Editing a minibinder against an oak TOR-like kinase

The target is serine/threonine-protein kinase TOR-like isoform X1 from Quercus lobata.

Target sequence, possibly a single domain: MQRRKCKLLDCLIRKCERLILPYIVPIHKALVARLLEGTGVNVNNCIIRGVLVTVGDLTRVGGYLTRQYIPEHMPLIVEALLDGAAITKREVAVVTLGQVVQSTGHVTLFLRYVIIP

Starting minibinder sequence: PSPFEKLLTIVATAAASGSPAGIFIFHPLINPLIARLLEPDEESEEEEDAKDTRQMERLVNEHPEAFADDPELLEELREAIAEAKRRQ

Structure prediction before any mutation:
Amino acid sequence: MQRRKCKLLDCLIRKCERLILPYIVPIHKALVARLLEGTGVNVNNCIIRGVLVTVGDLTRVGGYLTRQYIPEHMPLIVEALLDGAAITKREVAVVTLGQVVQSTGHVTLFLRYVIIP
Amino acid sequence: PSPFEKLLTIVATAAASGSPAGIFIFHPLINPLIARLLEPDEESEEEEDAKDTRQMERLVNEHPEAFADDPELLEELREAIAEAKRRQ
């Protein structure tokens, strides 16, 4: 079951852009919490996909301001990227990773988390 | 779309406009809308819809000034709330 709250939050981020910046911290914390819930014992790929899309858009809008949150969500993005049984989740994770690298300028984070485990 | 989705879309569009009128709509409504979106999920879609309807009703009643420049929009939202409540 897809979570429409993630879709609505993503819409708000995409349309509000700079006006959403004061809310980056609470939004980021909620997204990480939802990723952790989705990756537990009962994996929920529907939730994980929606949350990853939203993380990517938040990073794109927040740019350099989001660099301090990368350690919290990057391992979860990489875990989703490496899940061989969930093709759609992996595809979203690739897009989200690209947005994080592009928006924060942290190419070495890509190398650190993906190529050099 | 639900009345809550309509309100959220209005607020997002107001923010995208960048106009003083848009900021007037955005400012009082953005905090509670974000807070609702960040809440944990309820057990069912019916419970989510009921909570969204109650939250939208609260926001519309507490902040009629956000719609001062467009009273027809306020009436449309109130009608959507009433319809949603009849279906629940």

All structures and binding outcomes here come from computed models of the complex, not from measurements.

Candidate 1 is I30G+E48Y. Binder I30 rests against target L12 and Y23, and binder E48 forms a salt bridge with target K5. How does the edited design compare with the start?

Result: A large predicted loss, so the starting design remains the incumbent. The model cannot place the candidate reliably. Glycine removes a hydrophobic side chain and tends to loosen a helix, while tyrosine gives up a charge pair; either could be responsible.

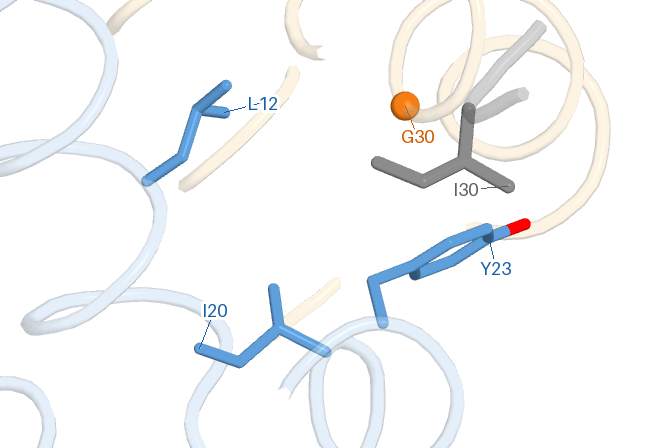
I30G is shown by target L12, I20 and Y23, with the old side chain gray, the new one orange and target residues blue. In every panel, a dashed line is a polar contact in that particular model; only those that persist from model to model count as bonds in the text.

Candidate 2 is E42D+T53I. Neither binder E42, in a loop, nor T53, in helix 3, keeps steady contact with the target. What follows from editing them?

Result: A large predicted gain, and both edits pass into the new incumbent. Neither new residue holds a target contact, but the binder shifts. Its I23 meets target L19, its F26 reaches target L12, and its H27 replaces its N31 in hydrogen bonding to target Y23. The effect seems indirect, and the contacts do not reveal which edit causes it.

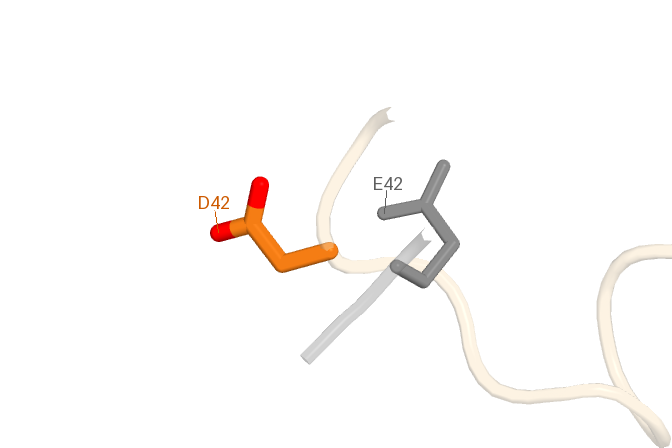
E42D is shown with no target residue near enough to draw.

Candidate 3 is A16S+G22A+P40D. Binder A16 grazes target K15 and C16, binder G22 has no steady partner, and the binder's loop residue P40 lies against target Q2 and R34. Which way does the prediction move?

Result: Predicted affinity decreases sharply. S16 hydrogen bonds to the backbone of target K15, and A22 stays uninvolved. D40 pairs with target R34 but also approaches the like charge of target E37. That repulsion, or the loss of proline's rigidity, may outweigh the new bonds.

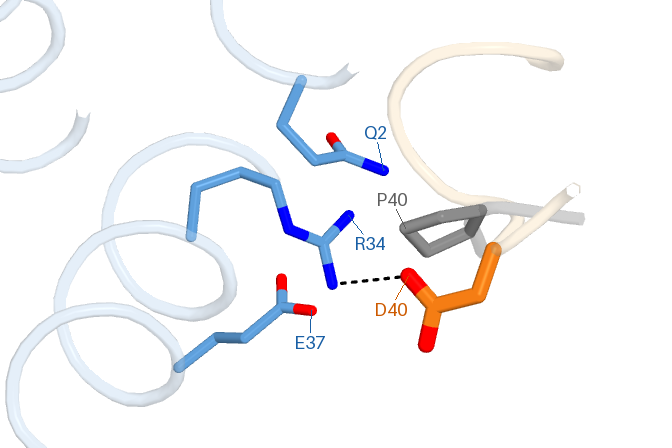
P40D is shown with target Q2, R34 and E37.

Candidate 4 is L33F+I34T+L38W, all in helix 2. Binder L33 touches target K5 and L8, I34 covers target Y23, P26 and I27, and L38 meets target K29 and A30. How does this combination fare?

Result: It is far less likely to bind, by the model, and has no dependable placement. Two aromatic rings may crowd the interface, while threonine offers less nonpolar surface than isoleucine.

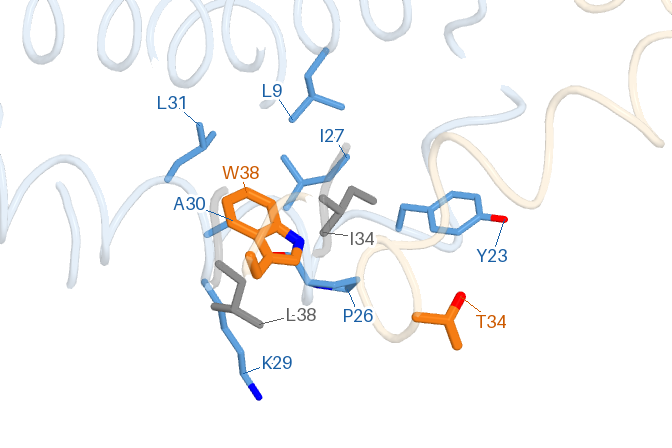
L38W and I34T are laid onto the incumbent's pose beside target L9, Y23, P26, I27, K29 and A30.

Candidate 5 is A16D+I23Y+L37I. Binder A16 skims target K15 and C16, and I23 contacts target L19. Binder L37 nestles among target K5, C6, L9 and R34, with a backbone hydrogen bond to R34. What is the effect?

Result: The predicted loss is large. D16 touches target C16, and the new tyrosine keeps target L19. I37 contacts target L9, A30 and R34 but gives up K5, C6 and the backbone bond. Isoleucine branches nearer the backbone and may fit this site less well, though the other edits could contribute.

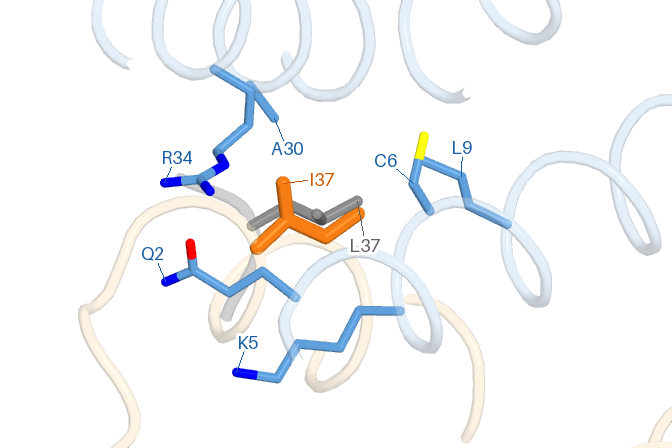
L37I is shown among target K5, C6, L9, A30 and R34.

Candidate 6 is A16Q+E45R. Binder A16 sits at the fringe of target K15 and C16, while E45, in helix 3, leans on target R4. What does the model make of the pair?

Result: Predicted affinity decreases greatly, and the binder's position becomes uncertain. Arginine would bring positive charge beside target R4, making repulsion a plausible cause, but its effect is not separated from the glutamine's.

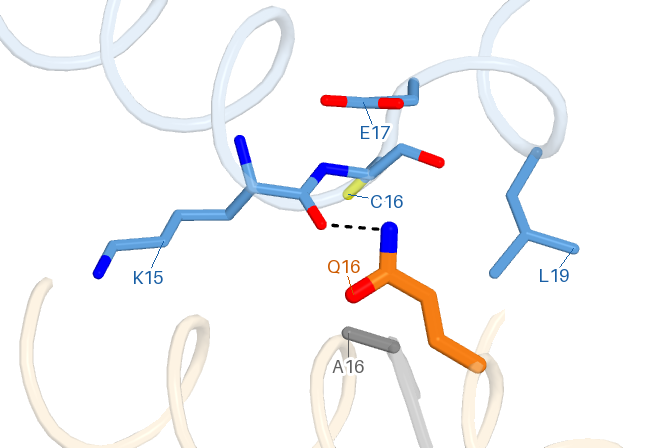
A16Q is shown with target K15, C16, E17 and L19.

Candidate 7 is L8W+I30V+L33D. Binder L8, in helix 1, meets the target's L8 and L12. Binder I30 contacts target L9, L12 and Y23, and L33 touches target K5 and L8. Is binding more or less likely?

Result: Much less likely, by the model, which finds no reliable arrangement. Tryptophan adds bulk, valine shortens a central side chain, and aspartate puts charge beside a target leucine. Together they probably disrupt the hydrophobic face.

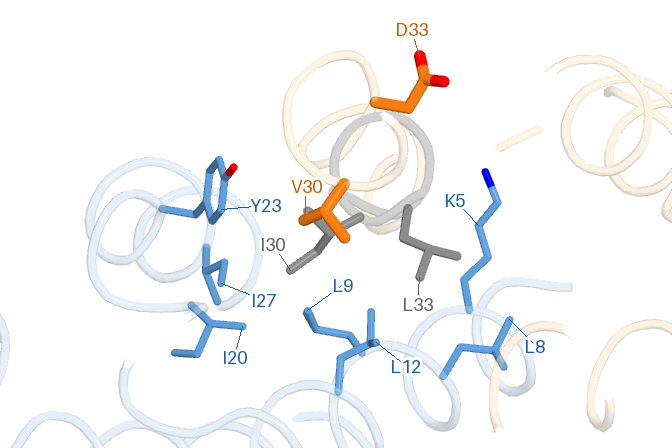
I30V and L33D are shown with target K5, L8, L9, L12 and Y23.

Candidate 8 is A15S+G18Q+L38V. Binder A15 brushes target C16 and L19, G18 lies in a binder loop without a steady partner, and L38 rests on target K29 and A30. How does it compare with the incumbent?

Result: A large predicted loss. S15 remains peripheral, and Q18 makes a backbone hydrogen bond with target R18. The binder shifts, putting V38 against target L9, P26, I27 and A30, while binder F4 loses target L8 and E5 loses its salt bridge to target R4. The new contacts may come at the expense of helix 1.

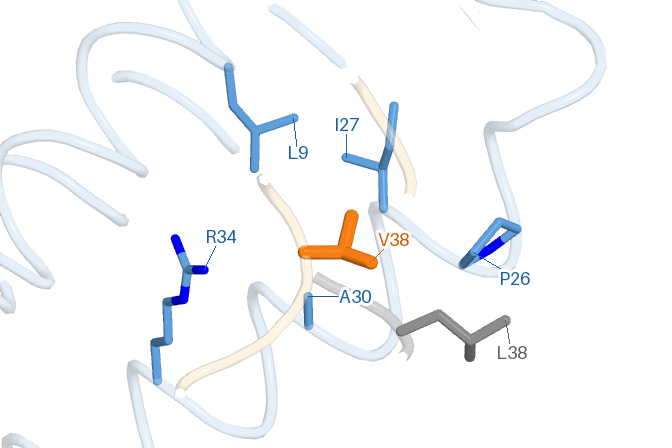
L38V is shown by target L9, P26, I27, A30 and R34, with the old binder laid onto the new pose.

Candidate 9 is I34S+L37Y+D49E. Binder I34 lies over target Y23, P26 and I27, L37 sits among target K5, C6, L9 and R34, and D49 pairs with target R4. What happens?

Result: Predicted affinity decreases steeply, with no trustworthy placement. Serine probably leaves a nonpolar patch uncovered, and tyrosine may be too large for the leucine's site. D49E keeps its charge, but cannot be judged separately.

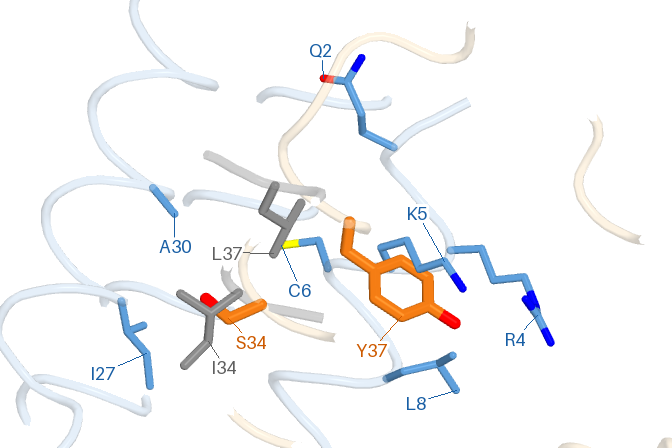
L37Y and I34S are laid onto the incumbent's pose near target K5, C6, L8, I27 and A30.

Candidate 10 is A15Q+R36E+E45R. Binder A15 lightly contacts target C16 and L19, R36 just reaches target K5, and E45 lies against target R4. What comes of these edits?

Result: The model gives a large loss and cannot settle the complex. Glutamate near target K5 looks reasonable in isolation, but arginine again faces target R4. Charge mismatch is a possible explanation, though E45R is not tested alone.

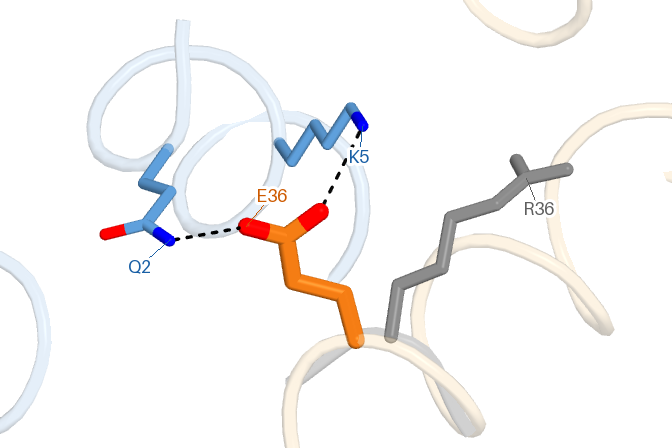
R36E is shown with target Q2 and K5.

Candidate 11 is L8F+A12G+I23L. Binder L8 contacts target L8 and L12, binder A12 grazes target L12, K15 and C16, and I23 meets target L19. Where does predicted affinity go?

Result: It decreases. All three positions keep their partners, so their contacts do not explain the loss. Nearby, binder F4 leaves target L8 and binder E5 switches from target R4 to K7. A bulkier ring or a flexible glycine may disturb helix 1.

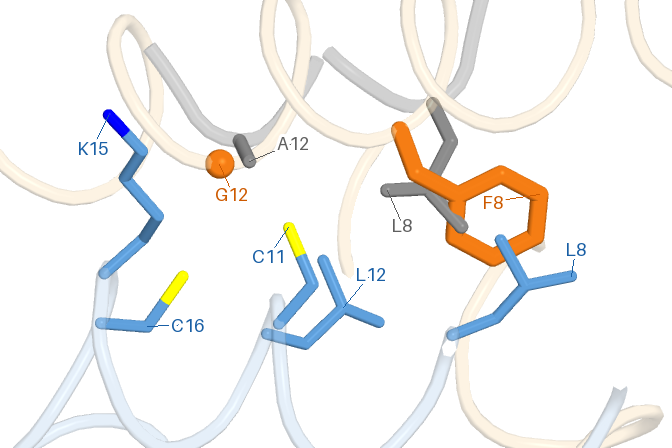
L8F and A12G are shown with target L8, C11, L12, K15 and C16.

Candidate 12 is S2G+T9N+E45D. Binder S2, near the chain's start, hydrogen bonds to target R4, T9 in helix 1 has no steady partner, and E45 touches target R4. How does the prediction respond?

Result: A predicted gain, and all three edits enter the incumbent. G2 gives up its contact, N9 hydrogen bonds to target K15, and D45 touches target M1 as well as R4. Binder L8 also reaches target C11. The added polar bond and a shorter acid beside the basic patch could both help, but neither is isolated.

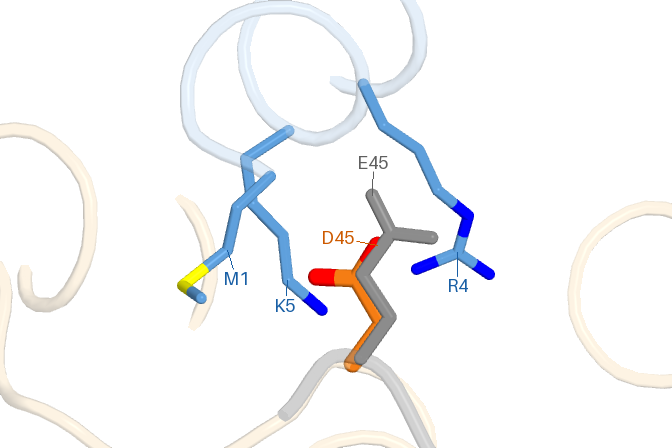
E45D is shown with target M1, R4 and K5.

Candidate 13 is L33A+E43D. Binder L33 now rests on target L8, and the binder's loop residue E43 skims target M1. What does shortening both do?

Result: The design is less likely to bind, by the model. A33 contacts target L8 and L9, while D43 has no steady partner. The binder shifts, and its F4 and E5 both lose target L8. Leucine's bulk may help hold the helices in position.

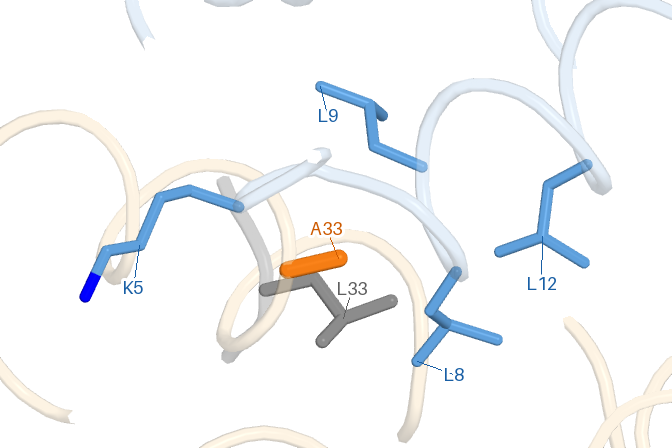
L33A is shown with target K5, L8, L9 and L12.

Candidate 14 is L38E+D49E+A50E. Binder L38 touches target K29 and A30 and makes a backbone hydrogen bond with target R34. Binder D49 bridges target R4 and K5, and A50 has no steady partner. How do the glutamates fare?

Result: They bring a predicted loss. E38 keeps target A30 and the backbone bond but loses target K29, E49 pairs only with target R4, and E50 remains uninvolved. Acidic groups apparently need the right position and reach, even against a basic surface.

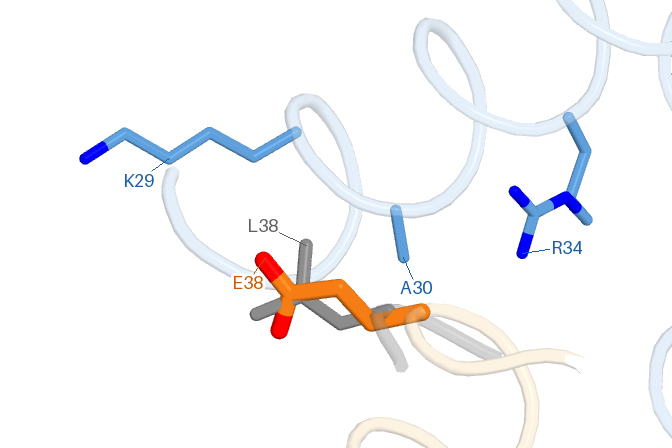
L38E is shown with target K29, A30 and R34.

Candidate 15 is N9Q+F26I+I34Q. Binder N9 hydrogen bonds to target K15, F26 in helix 2 spans target L12, C16 and L19, and I34 covers target Y23, P26 and I27. What is expected?

Result: Predicted affinity decreases markedly, and no reliable complex emerges. Isoleucine probably cannot match the ring's coverage, and glutamine at 34, like threonine and serine earlier, brings a polar group to a largely nonpolar patch.

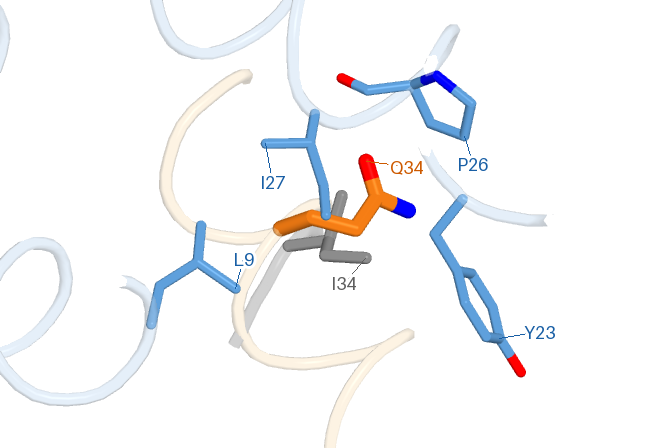
I34Q is shown with target L9, Y23, P26 and I27.

Candidate 16 is E5R+D45F. Binder E5, in helix 1, forms a salt bridge with target R4 and touches target L8, while D45 contacts target M1 and R4. What does replacing these acids do?

Result: It produces a large predicted loss. R5 only brushes target L8, F45 keeps target M1 and R4, and binder F26 loses target L12. Both edits remove negative charge near target R4, which likely weakens the attraction.

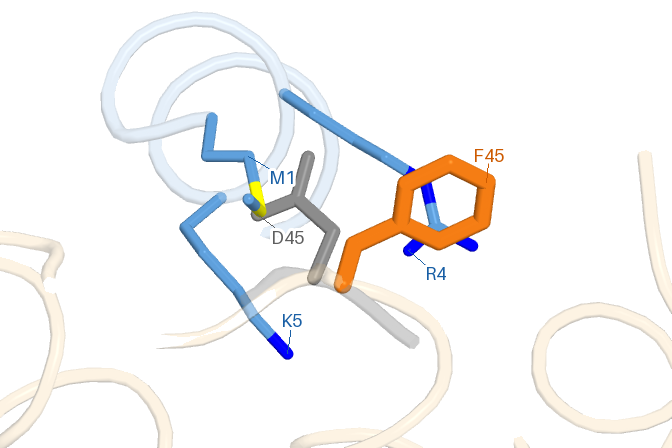
D45F is shown with target M1, R4 and K5.

Candidate 17 is A16F+L29F+D45H. Binder A16 grazes target K15 and C16, L29 in helix 2 just reaches target L12, and D45 lies against target M1 and R4. How do three ring side chains compare?

Result: Binding is far less likely, by the model. F16 meets target E17, F29 has no steady partner, and H45 keeps only target R4. Binder L8 loses target L8 and C11, and binder I23 loses target L19. Added bulk may unsettle the packing, and the missing acid may also matter.

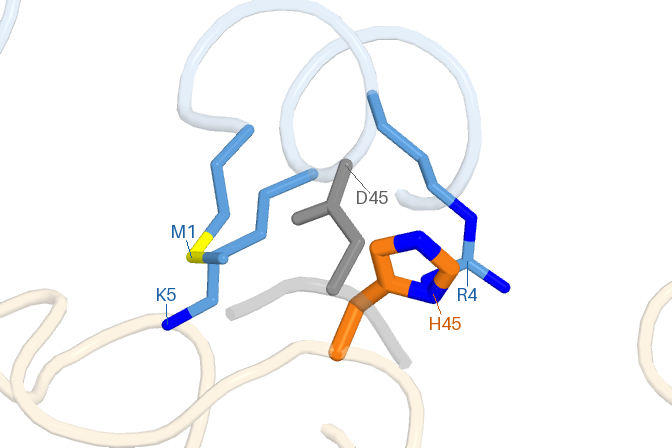
D45H is shown with target M1, R4 and K5.

The best design overall is candidate 12, carrying S2G+T9N+E42D+E45D+T53I. It shows a large predicted gain over the start and a confidently modelled interface.

Final sequence: PGPFEKLLNIVATAAASGSPAGIFIFHPLINPLIARLLEPDDESDEEEDAKDIRQMERLVNEHPEAFADDPELLEELREAIAEAKRRQ

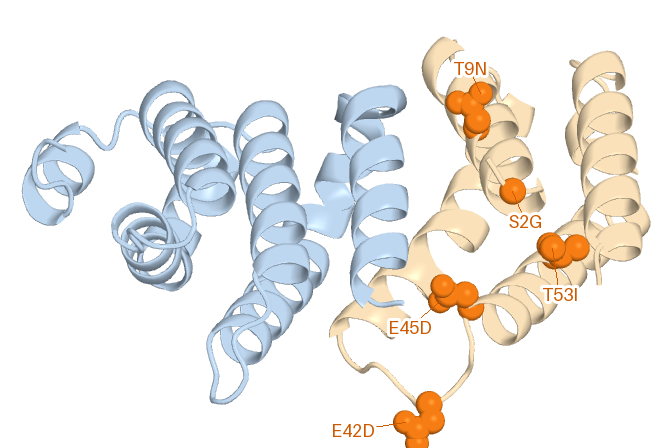
The whole final complex shows the target in pale blue, the binder in pale orange and side chains that differ from the start as orange spheres.

The predictions favor a closely fitted hydrophobic face. Binder F4 and L8 cover the area around target L8, while binder I23, F26 and I30 cover target L9, L12, C16, L19 and Y23. Along helix 2, the favored side chains are leucine at 33, isoleucine at 34 against target Y23, P26 and I27, and leucines at 37 and 38. Hydrogen bonds from binder N9 to target K15 and from binder H27 to target Y23 border this face.

They also favor acids at binder positions 5, 45, 48 and 49 around target R4 and K5, and keeping D42 and I53 together despite their lack of direct contact. Since edits always come in groups, the preferences at single positions remain inferences. The models argue against positive charge facing target R4, polar residues at binder 34, larger residues at binder 15 and 16, and shrinking, enlarging or charging the side chains of the hydrophobic face.